# Fitting a nanobody to a KfrA DNA-binding domain

The target is a KfrA N-terminal DNA-binding domain-containing protein from Pseudomonadota, possibly just one domain of it: MDPPKDAVKKAIAQGQALIKSGKSKSEASQAMYALLKDEPREVTVAAFVTGASLTEKGALTYWYNCKRRAEKQVSPK

The starting binder is a 124-residue nanobody: QVQLQQSGGGLVQAGGSLRLSCAASGRTFYLYPVGWFRQAPGKEREFVGGISGLISETTYADSVRGRFTISRDDAKATVYLQMNSLKPEDTAVYYCATTNNFQPIRPGTKPDIWGQGTQVTVSS

In silico complex, binder last:
Amino acid sequence: MDPPKDAVKKAIAQGQALIKSGKSKSEASQAMYALLKDEPREVTVAAFVTGASLTEKGALTYWYNCKRRAEKQVSPK
Amino acid sequence: QVQLQQSGGGLVQAGGSLRLSCAASGRTFYLYPVGWFRQAPGKEREFVGGISGLISETTYADSVRGRFTISRDDAKATVYLQMNSLKPEDTAVYYCATTNNFQPIRPGTKPDIWGQGTQVTVSS
Repeated sequence: MDPPKDAVKKAIAQGQALIKSGKSKSEASQAMYALLKDEPREVTVAAFVTGASLTEKGALTYWYNCKRRAEKQVSPK
Repeated sequence: QVQLQQSGGGLVQAGGSLRLSCAASGRTFYLYPVGWFRQAPGKEREFVGGISGLISETTYADSVRGRFTISRDDAKATVYLQMNSLKPEDTAVYYCATTNNFQPIRPGTKPDIWGQGTQVTVSS
């Protein structure tokens, strides 16, 4: 079992700070996604639950939307 | 699937200490919360404390706060319950438990996955 990476802890802290400052869960999750783009989906979804105050179902939805947005920027069809 | 294997119980004198272990297998351990519960004879099972996944935030029932400490070792996929200043009232079967989601385990949480239980007996 791998311990949590520094990047995951930093992303969670950033998401929590954004929520405390009044940003939306979508804004928090997008910022977190940028820091977690190299992590497996399960890790990022778990981080969204804690860092963006999401339910697990909501976190999965937000992950998918972030991933789709990032793919359109890199490989426009 | 996920399995939880407990160890570390036994008999101890009042004022003594014990450490319980809860080893997990079958998935990415550090993502998931673990909770500790106990059940004394003739009583309902009660929440003792919990530790979240990822950032390892802990919560404790009032009856054990300051005496019990929960920690985790993600490299060994193991959660510990350190019990200090034990009292006869702490006598119970202790269970670790986890969920199939990432939400923290709180006093009202009903976990689906349980360890086998370990007896802790505190004599006066």

The site combines the target's N-terminal loop, Met1 to Pro4, with a largely nonpolar helical surface that includes Ile12, Val43, Val45, Ala46 and Val49. Two acidic target residues, Glu42 and Glu56, also take part. Numbering runs sequentially along each chain rather than following an antibody scheme. Every structure and binding outcome here is a prediction from modeling, not a measurement.

## 1. T28I/Y30H

What happens when two CDR1 residues change together? T28I/Y30H underperforms the starting design in silico. The binder's Thr28 only grazes target Met1 and Glu42, while Tyr30 rests against Asp2, Pro3 and Pro4. The mutant cannot be placed confidently, and neither substitution can be singled out.

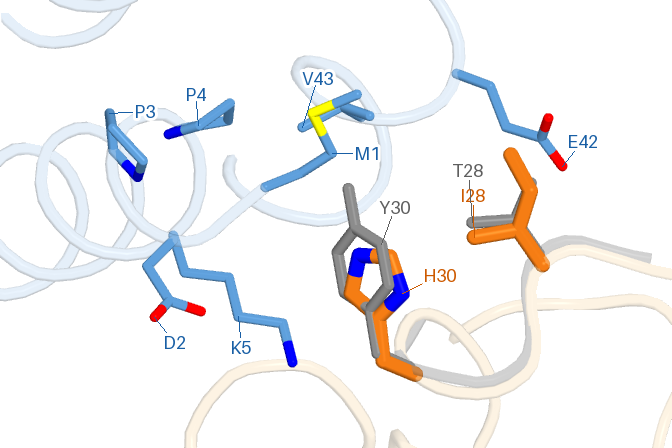
T28I/Y30H near target Met1 to Lys5, Glu42 and Val43, with old side chains gray, new ones orange and target residues blue. Here and below, any dashes link polar atoms that lie close in one sampled model; the text goes by what most predictions agree on, which may be fewer bonds.

## 2. N101H/F102Y

How does CDR3 respond to an imidazole and an added hydroxyl? N101H/F102Y is predicted to be harmless, with no gain. His101, like Asn101, merely brushes target Glu56. Tyr102 keeps the phenylalanine's packing against target Val45, Ala46, Val49 and Glu56, although binder residues 102 and 103 each lose a hydrogen bond and Phe29 leaves target Met1. The starting design stays.

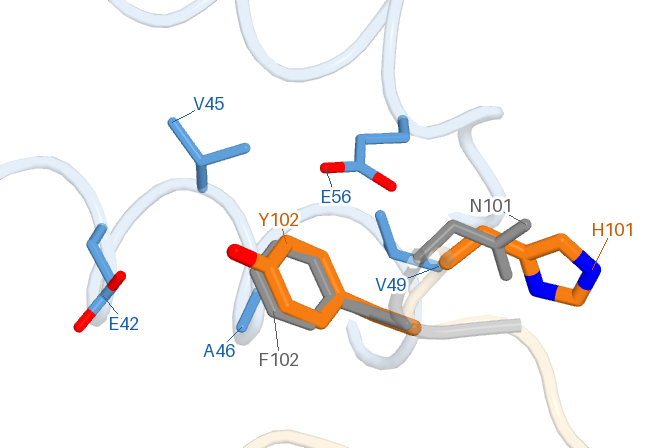
N101H/F102Y beside target Val45, Ala46, Val49 and Glu56.

## 3. R27Y

Does the charge at CDR1 position 27 matter? R27Y performs about the same as the running best in silico and is not kept. Arg27 hardly reaches target Met1, and tyrosine finds no steady partner, suggesting a peripheral position. Binder Phe29 and Leu31 each lose a contact at no evident cost.

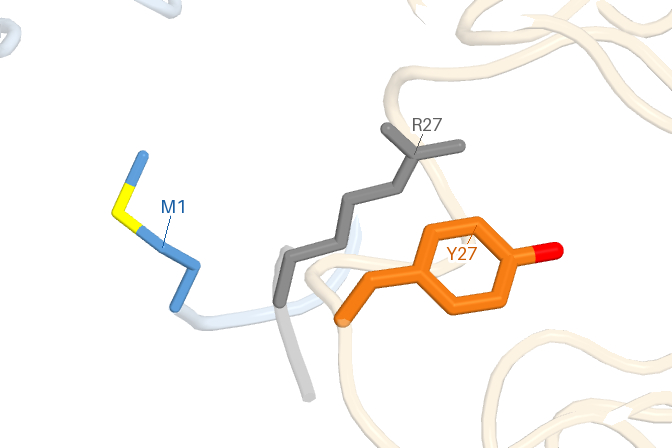
R27Y near target Met1.

## 4. T28R

What does an arginine do one position along? T28R is predicted to stabilize the complex and becomes the running best. Where threonine scarcely touched the target, Arg28 lies against Pro40 and forms a salt bridge with Glu42. Its length and positive charge probably bring that carboxylate within reach.

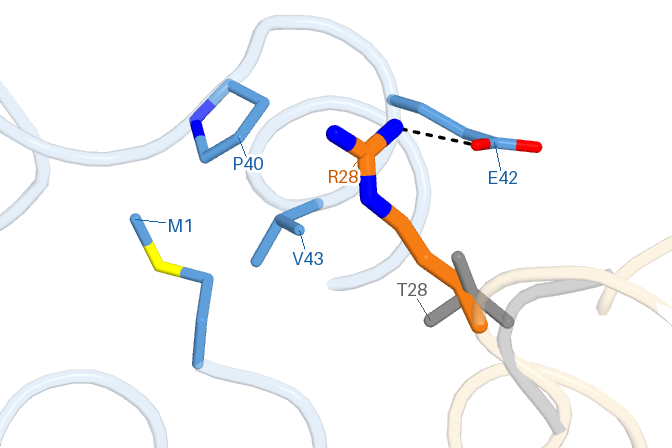
T28R with target Met1, Pro40, Glu42 and Val43.

## 5. L54D/I55L

How does CDR2 take an acid and a shifted branch? L54D/I55L is a far poorer predicted binder than the running best. Leu54 had covered target Pro4, Ile12, Ala46 and Ala47, with Ile55 against Ile12 and Thr50. The mutant has no reliable pose. Burying a carboxylate on this nonpolar patch should be costly, but the two effects cannot be separated.

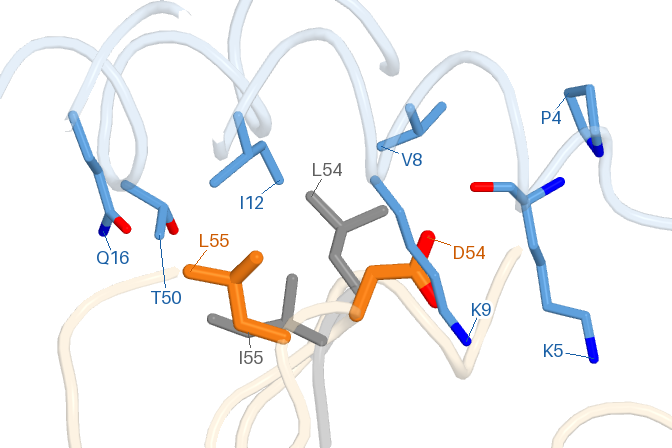
L54D/I55L near target Pro4, Val8, Ile12 and Thr50.

## 6. L54Y

What about an aromatic ring there? L54Y underperforms the running best in silico. Tyr54 keeps target Pro4 and Ile12 and reaches Val8 and Lys9, but gives up Ala46 and Ala47. The ring may be too bulky to settle against those alanines, and a new hydrogen bond from binder Tyr30 to the target's Asp2 backbone does not compensate.

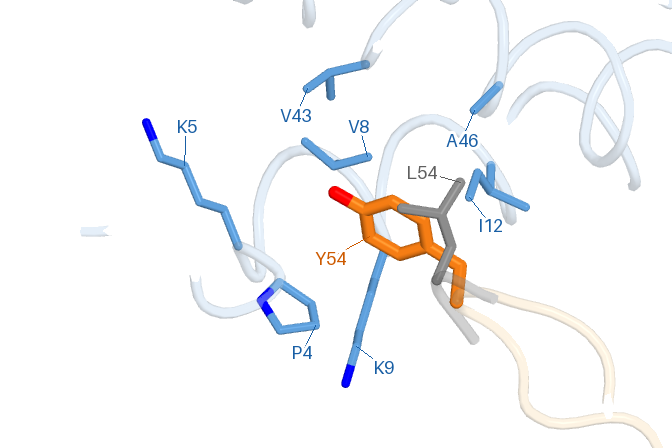
L54Y among target Pro4, Val8, Lys9, Ile12 and Ala46.

## 7. Y30H

What does histidine at position 30 do alone? Y30H is predicted to be harmful. In the running best, Tyr30 spans target Met1, Asp2 and Pro4, whereas His30 meets only Pro3. The smaller, more polar ring probably covers this loop less well.

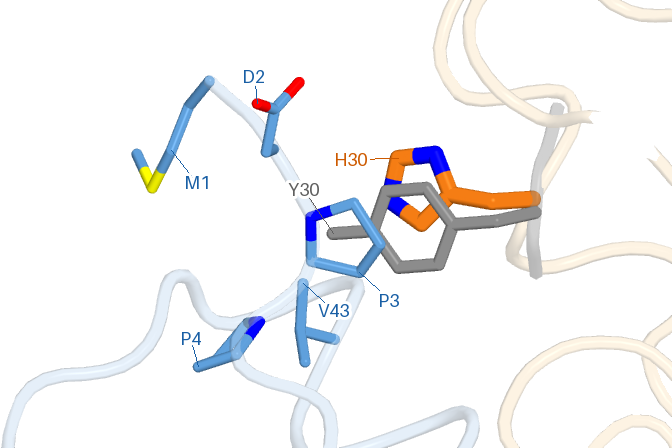
Y30H beside target Met1, Asp2, Pro3 and Pro4.

## 8. Y30W/F102N

Suppose one ring grows while another is removed? Y30W/F102N is predicted to destabilize the complex severely. Tyr30 had lain along the target's N-terminal loop, and Phe102 against Val45, Ala46 and Glu56. With no trustworthy pose for the mutant, the cause could be tryptophan's bulk, asparagine's polarity or both.

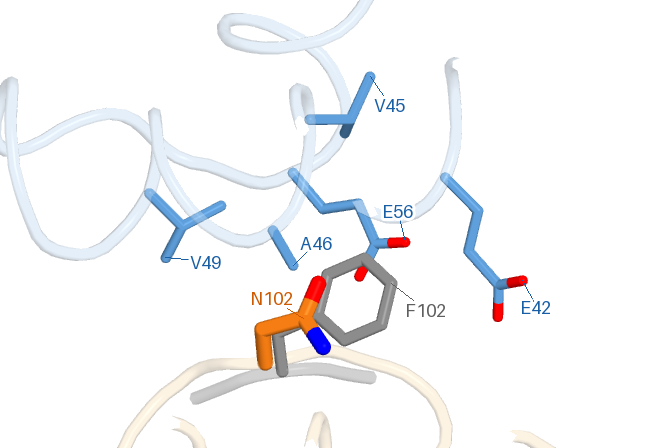
F102N near target Val45, Ala46, Val49 and Glu56.

## 9. L31F

How does a phenyl ring fare at CDR1 position 31? L31F is a much poorer predicted binder. Leu31 nestles against target Glu42, Val43 and Ala46, while the mutant yields no dependable pose. Both side chains are nonpolar, so size or shape is the likely problem.

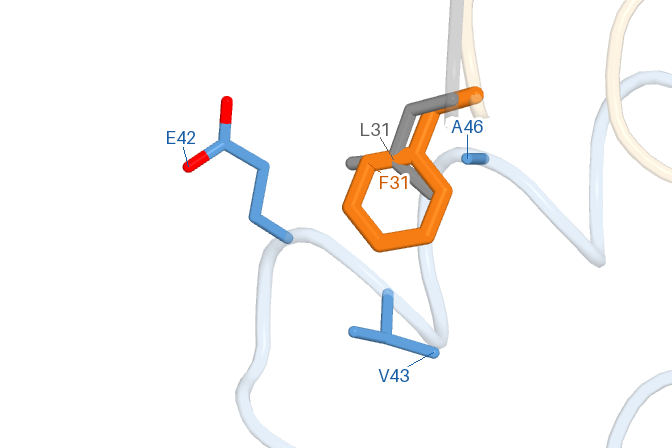
L31F facing target Glu42, Val43 and Ala46.

## 10. L54I/N101L

What comes of a leucine isomer in CDR2 and a new leucine in CDR3? L54I/N101L outperforms the running best in silico and takes its place. Ile54 holds target Ile12 and Ala46, trading Pro4 and Ala47 for Val8. Leu101 packs against target Glu56, which asparagine only skimmed. Binder framework residues Asp74 and Ala77 gain target Pro3 and Met1 respectively, while Arg28 leaves Pro40. Closer nonpolar packing is a plausible explanation, but neither substitution can claim the credit alone.

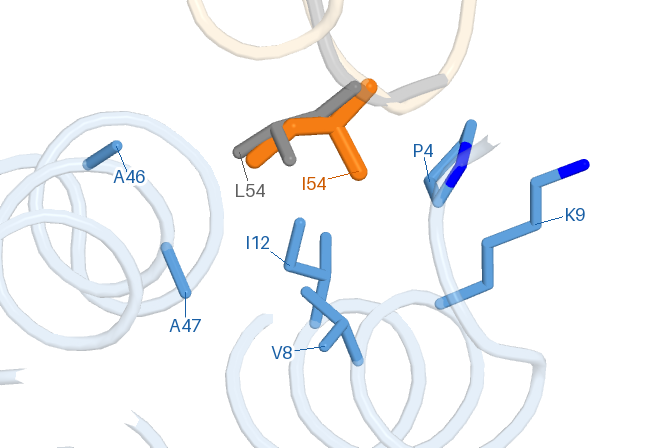
L54I among target Pro4, Val8, Ile12, Ala46 and Ala47.

## 11. Y30H

How does histidine fare in this new background? Y30H again underperforms in silico. Tyr30 now covers target Pro3 and Pro4, but His30 reaches only Pro3, and binder Arg28 shifts from target Val43 to Pro40. Prolines stack well against aromatic faces, and tyrosine probably offers the better one.

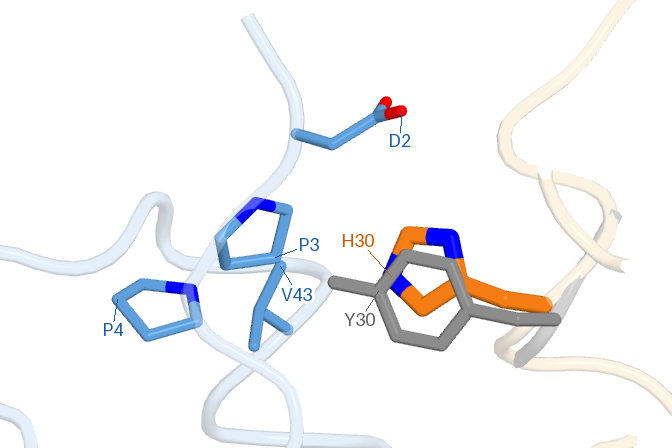
Y30H with target Asp2, Pro3, Pro4 and Val43.

## 12. L101Y

Does side-chain shape matter at position 101? L101Y is predicted to be harmless but no more helpful, so leucine stays. Both residues lie against target Glu56 alone, suggesting room for different shapes.

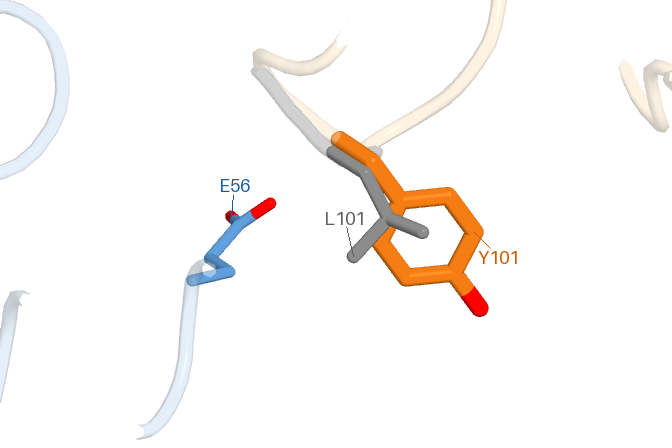
L101Y next to target Glu56.

## 13. L31M/F102H

What follows from a flexible chain at 31 and a polar ring at 102? L31M/F102H falls far below the running best in silico. Met31 keeps leucine's partners, target Glu42, Val43 and Ala46. His102 adds a hydrogen bond to target Glu56 but loses phenylalanine's packing on Glu42 and Val45, and binder Asp74 leaves Pro3. The lost coverage may outweigh the added bond, though methionine could also contribute.

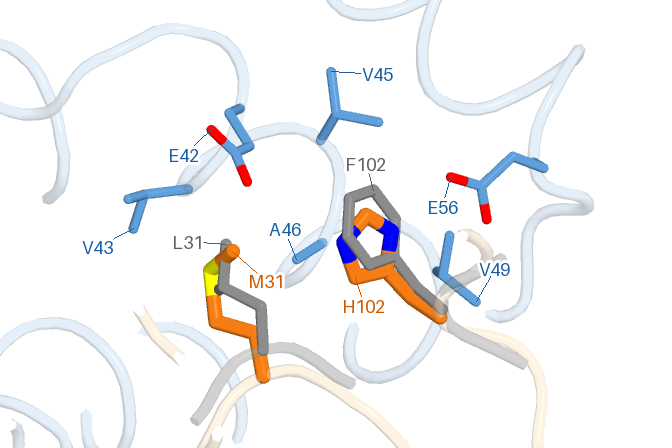
L31M/F102H with target Glu42, Val43, Val45, Ala46, Val49 and Glu56.

## 14. F102I

Ring or branched chain at position 102? F102I is predicted to be very harmful. Ile102 retains target Ala46, Val49 and Glu56, including the backbone hydrogen bond, but misses Glu42 and Val45, as histidine did. Binder Asp74 also leaves the target's Pro3 and Pro4, while Arg28 regains Pro40. This surface seems to need the reach of a six-membered ring, which the tolerated Tyr102 also had.

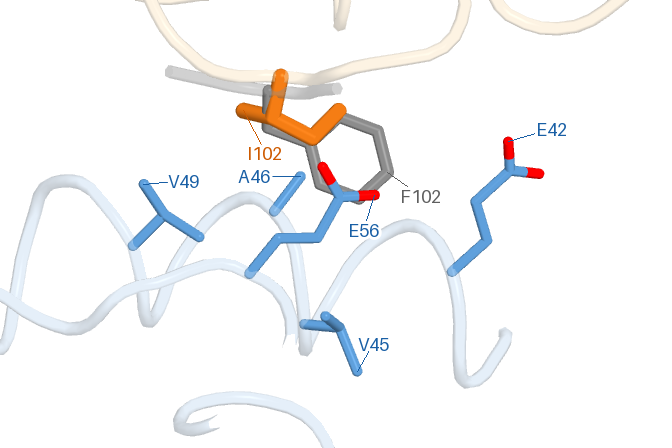
F102I against target Glu42, Val45, Ala46, Val49 and Glu56.

## 15. Y30L

And a branched chain at position 30? Y30L is a poorer predicted binder than the running best. Leu30 keeps target Pro3 but exchanges Pro4 for Lys5. Binder Asp74 gains a salt bridge with Lys5 while losing both prolines, and Arg28 loses Val43. Nonpolar character alone apparently cannot replace tyrosine's broad face.

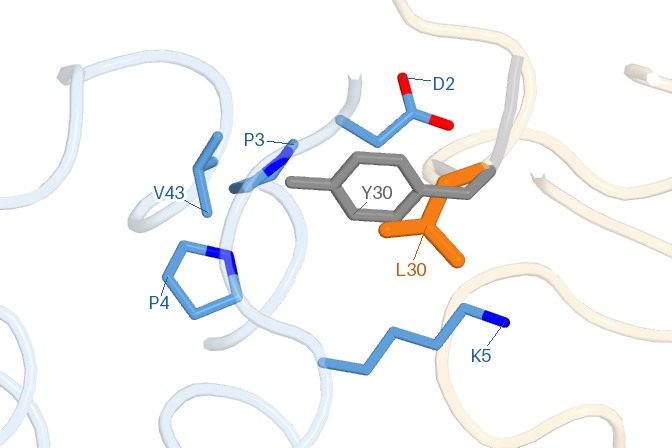
Y30L beside target Pro3, Pro4 and Lys5.

## 16. L31D/L101R

What if two leucines become charged? L31D/L101R is predicted to destabilize the complex greatly. Leu31 had contacted target Glu42, Val43 and Ala46, and Leu101 Glu56, but the mutant's placement is uncertain. Aspartate beside Glu42 could be repelled, although arginine's share in the outcome is unknown.

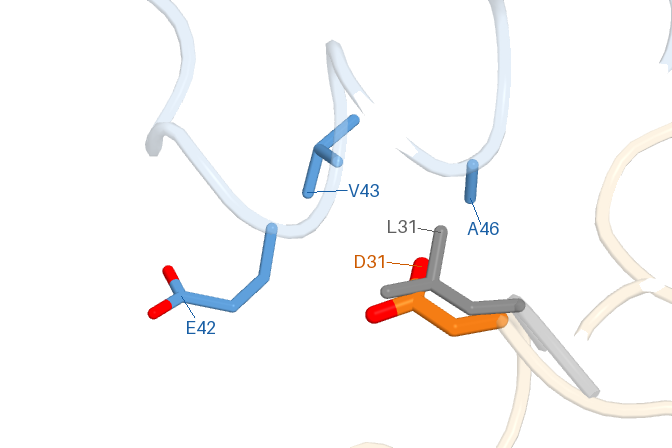
L31D near target Glu42, Val43 and Ala46.

## The resulting design

The best design overall carries T28R/L54I/N101L: QVQLQQSGGGLVQAGGSLRLSCAASGRRFYLYPVGWFRQAPGKEREFVGGISGIISETTYADSVRGRFTISRDDAKATVYLQMNSLKPEDTAVYYCATTNLFQPIRPGTKPDIWGQGTQVTVSS

It is a far better predicted binder than the starting nanobody, with a moderately confident modeled interface.

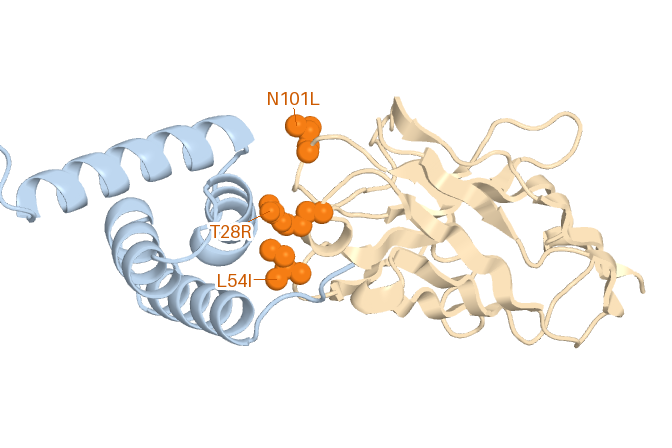
The final complex, with the target pale blue, the binder pale orange and side chains that differ from the start as orange spheres.

## What this target wants

The predictions favor nonpolar packing on the target's helices. Binder Phe102 covers Val45, Ala46 and Val49, Leu31 fits against Glu42, Val43 and Ala46, and Ile54 and Ile55 share Ile12. They also favor tyrosine at binder position 30, over the N-terminal prolines, and arginine at 28, pairing with target Glu42, to which Tyr32 also hydrogen-bonds. Position 101 accepts leucine or tyrosine against target Glu56, and position 27 appears to contribute little.

The models argue against aromatic bulk at 31 or 54, histidine or leucine at 30, and isoleucine at 102. Acids at 31 or 54 and small polar residues at 102 also look risky, although that evidence comes only from paired substitutions.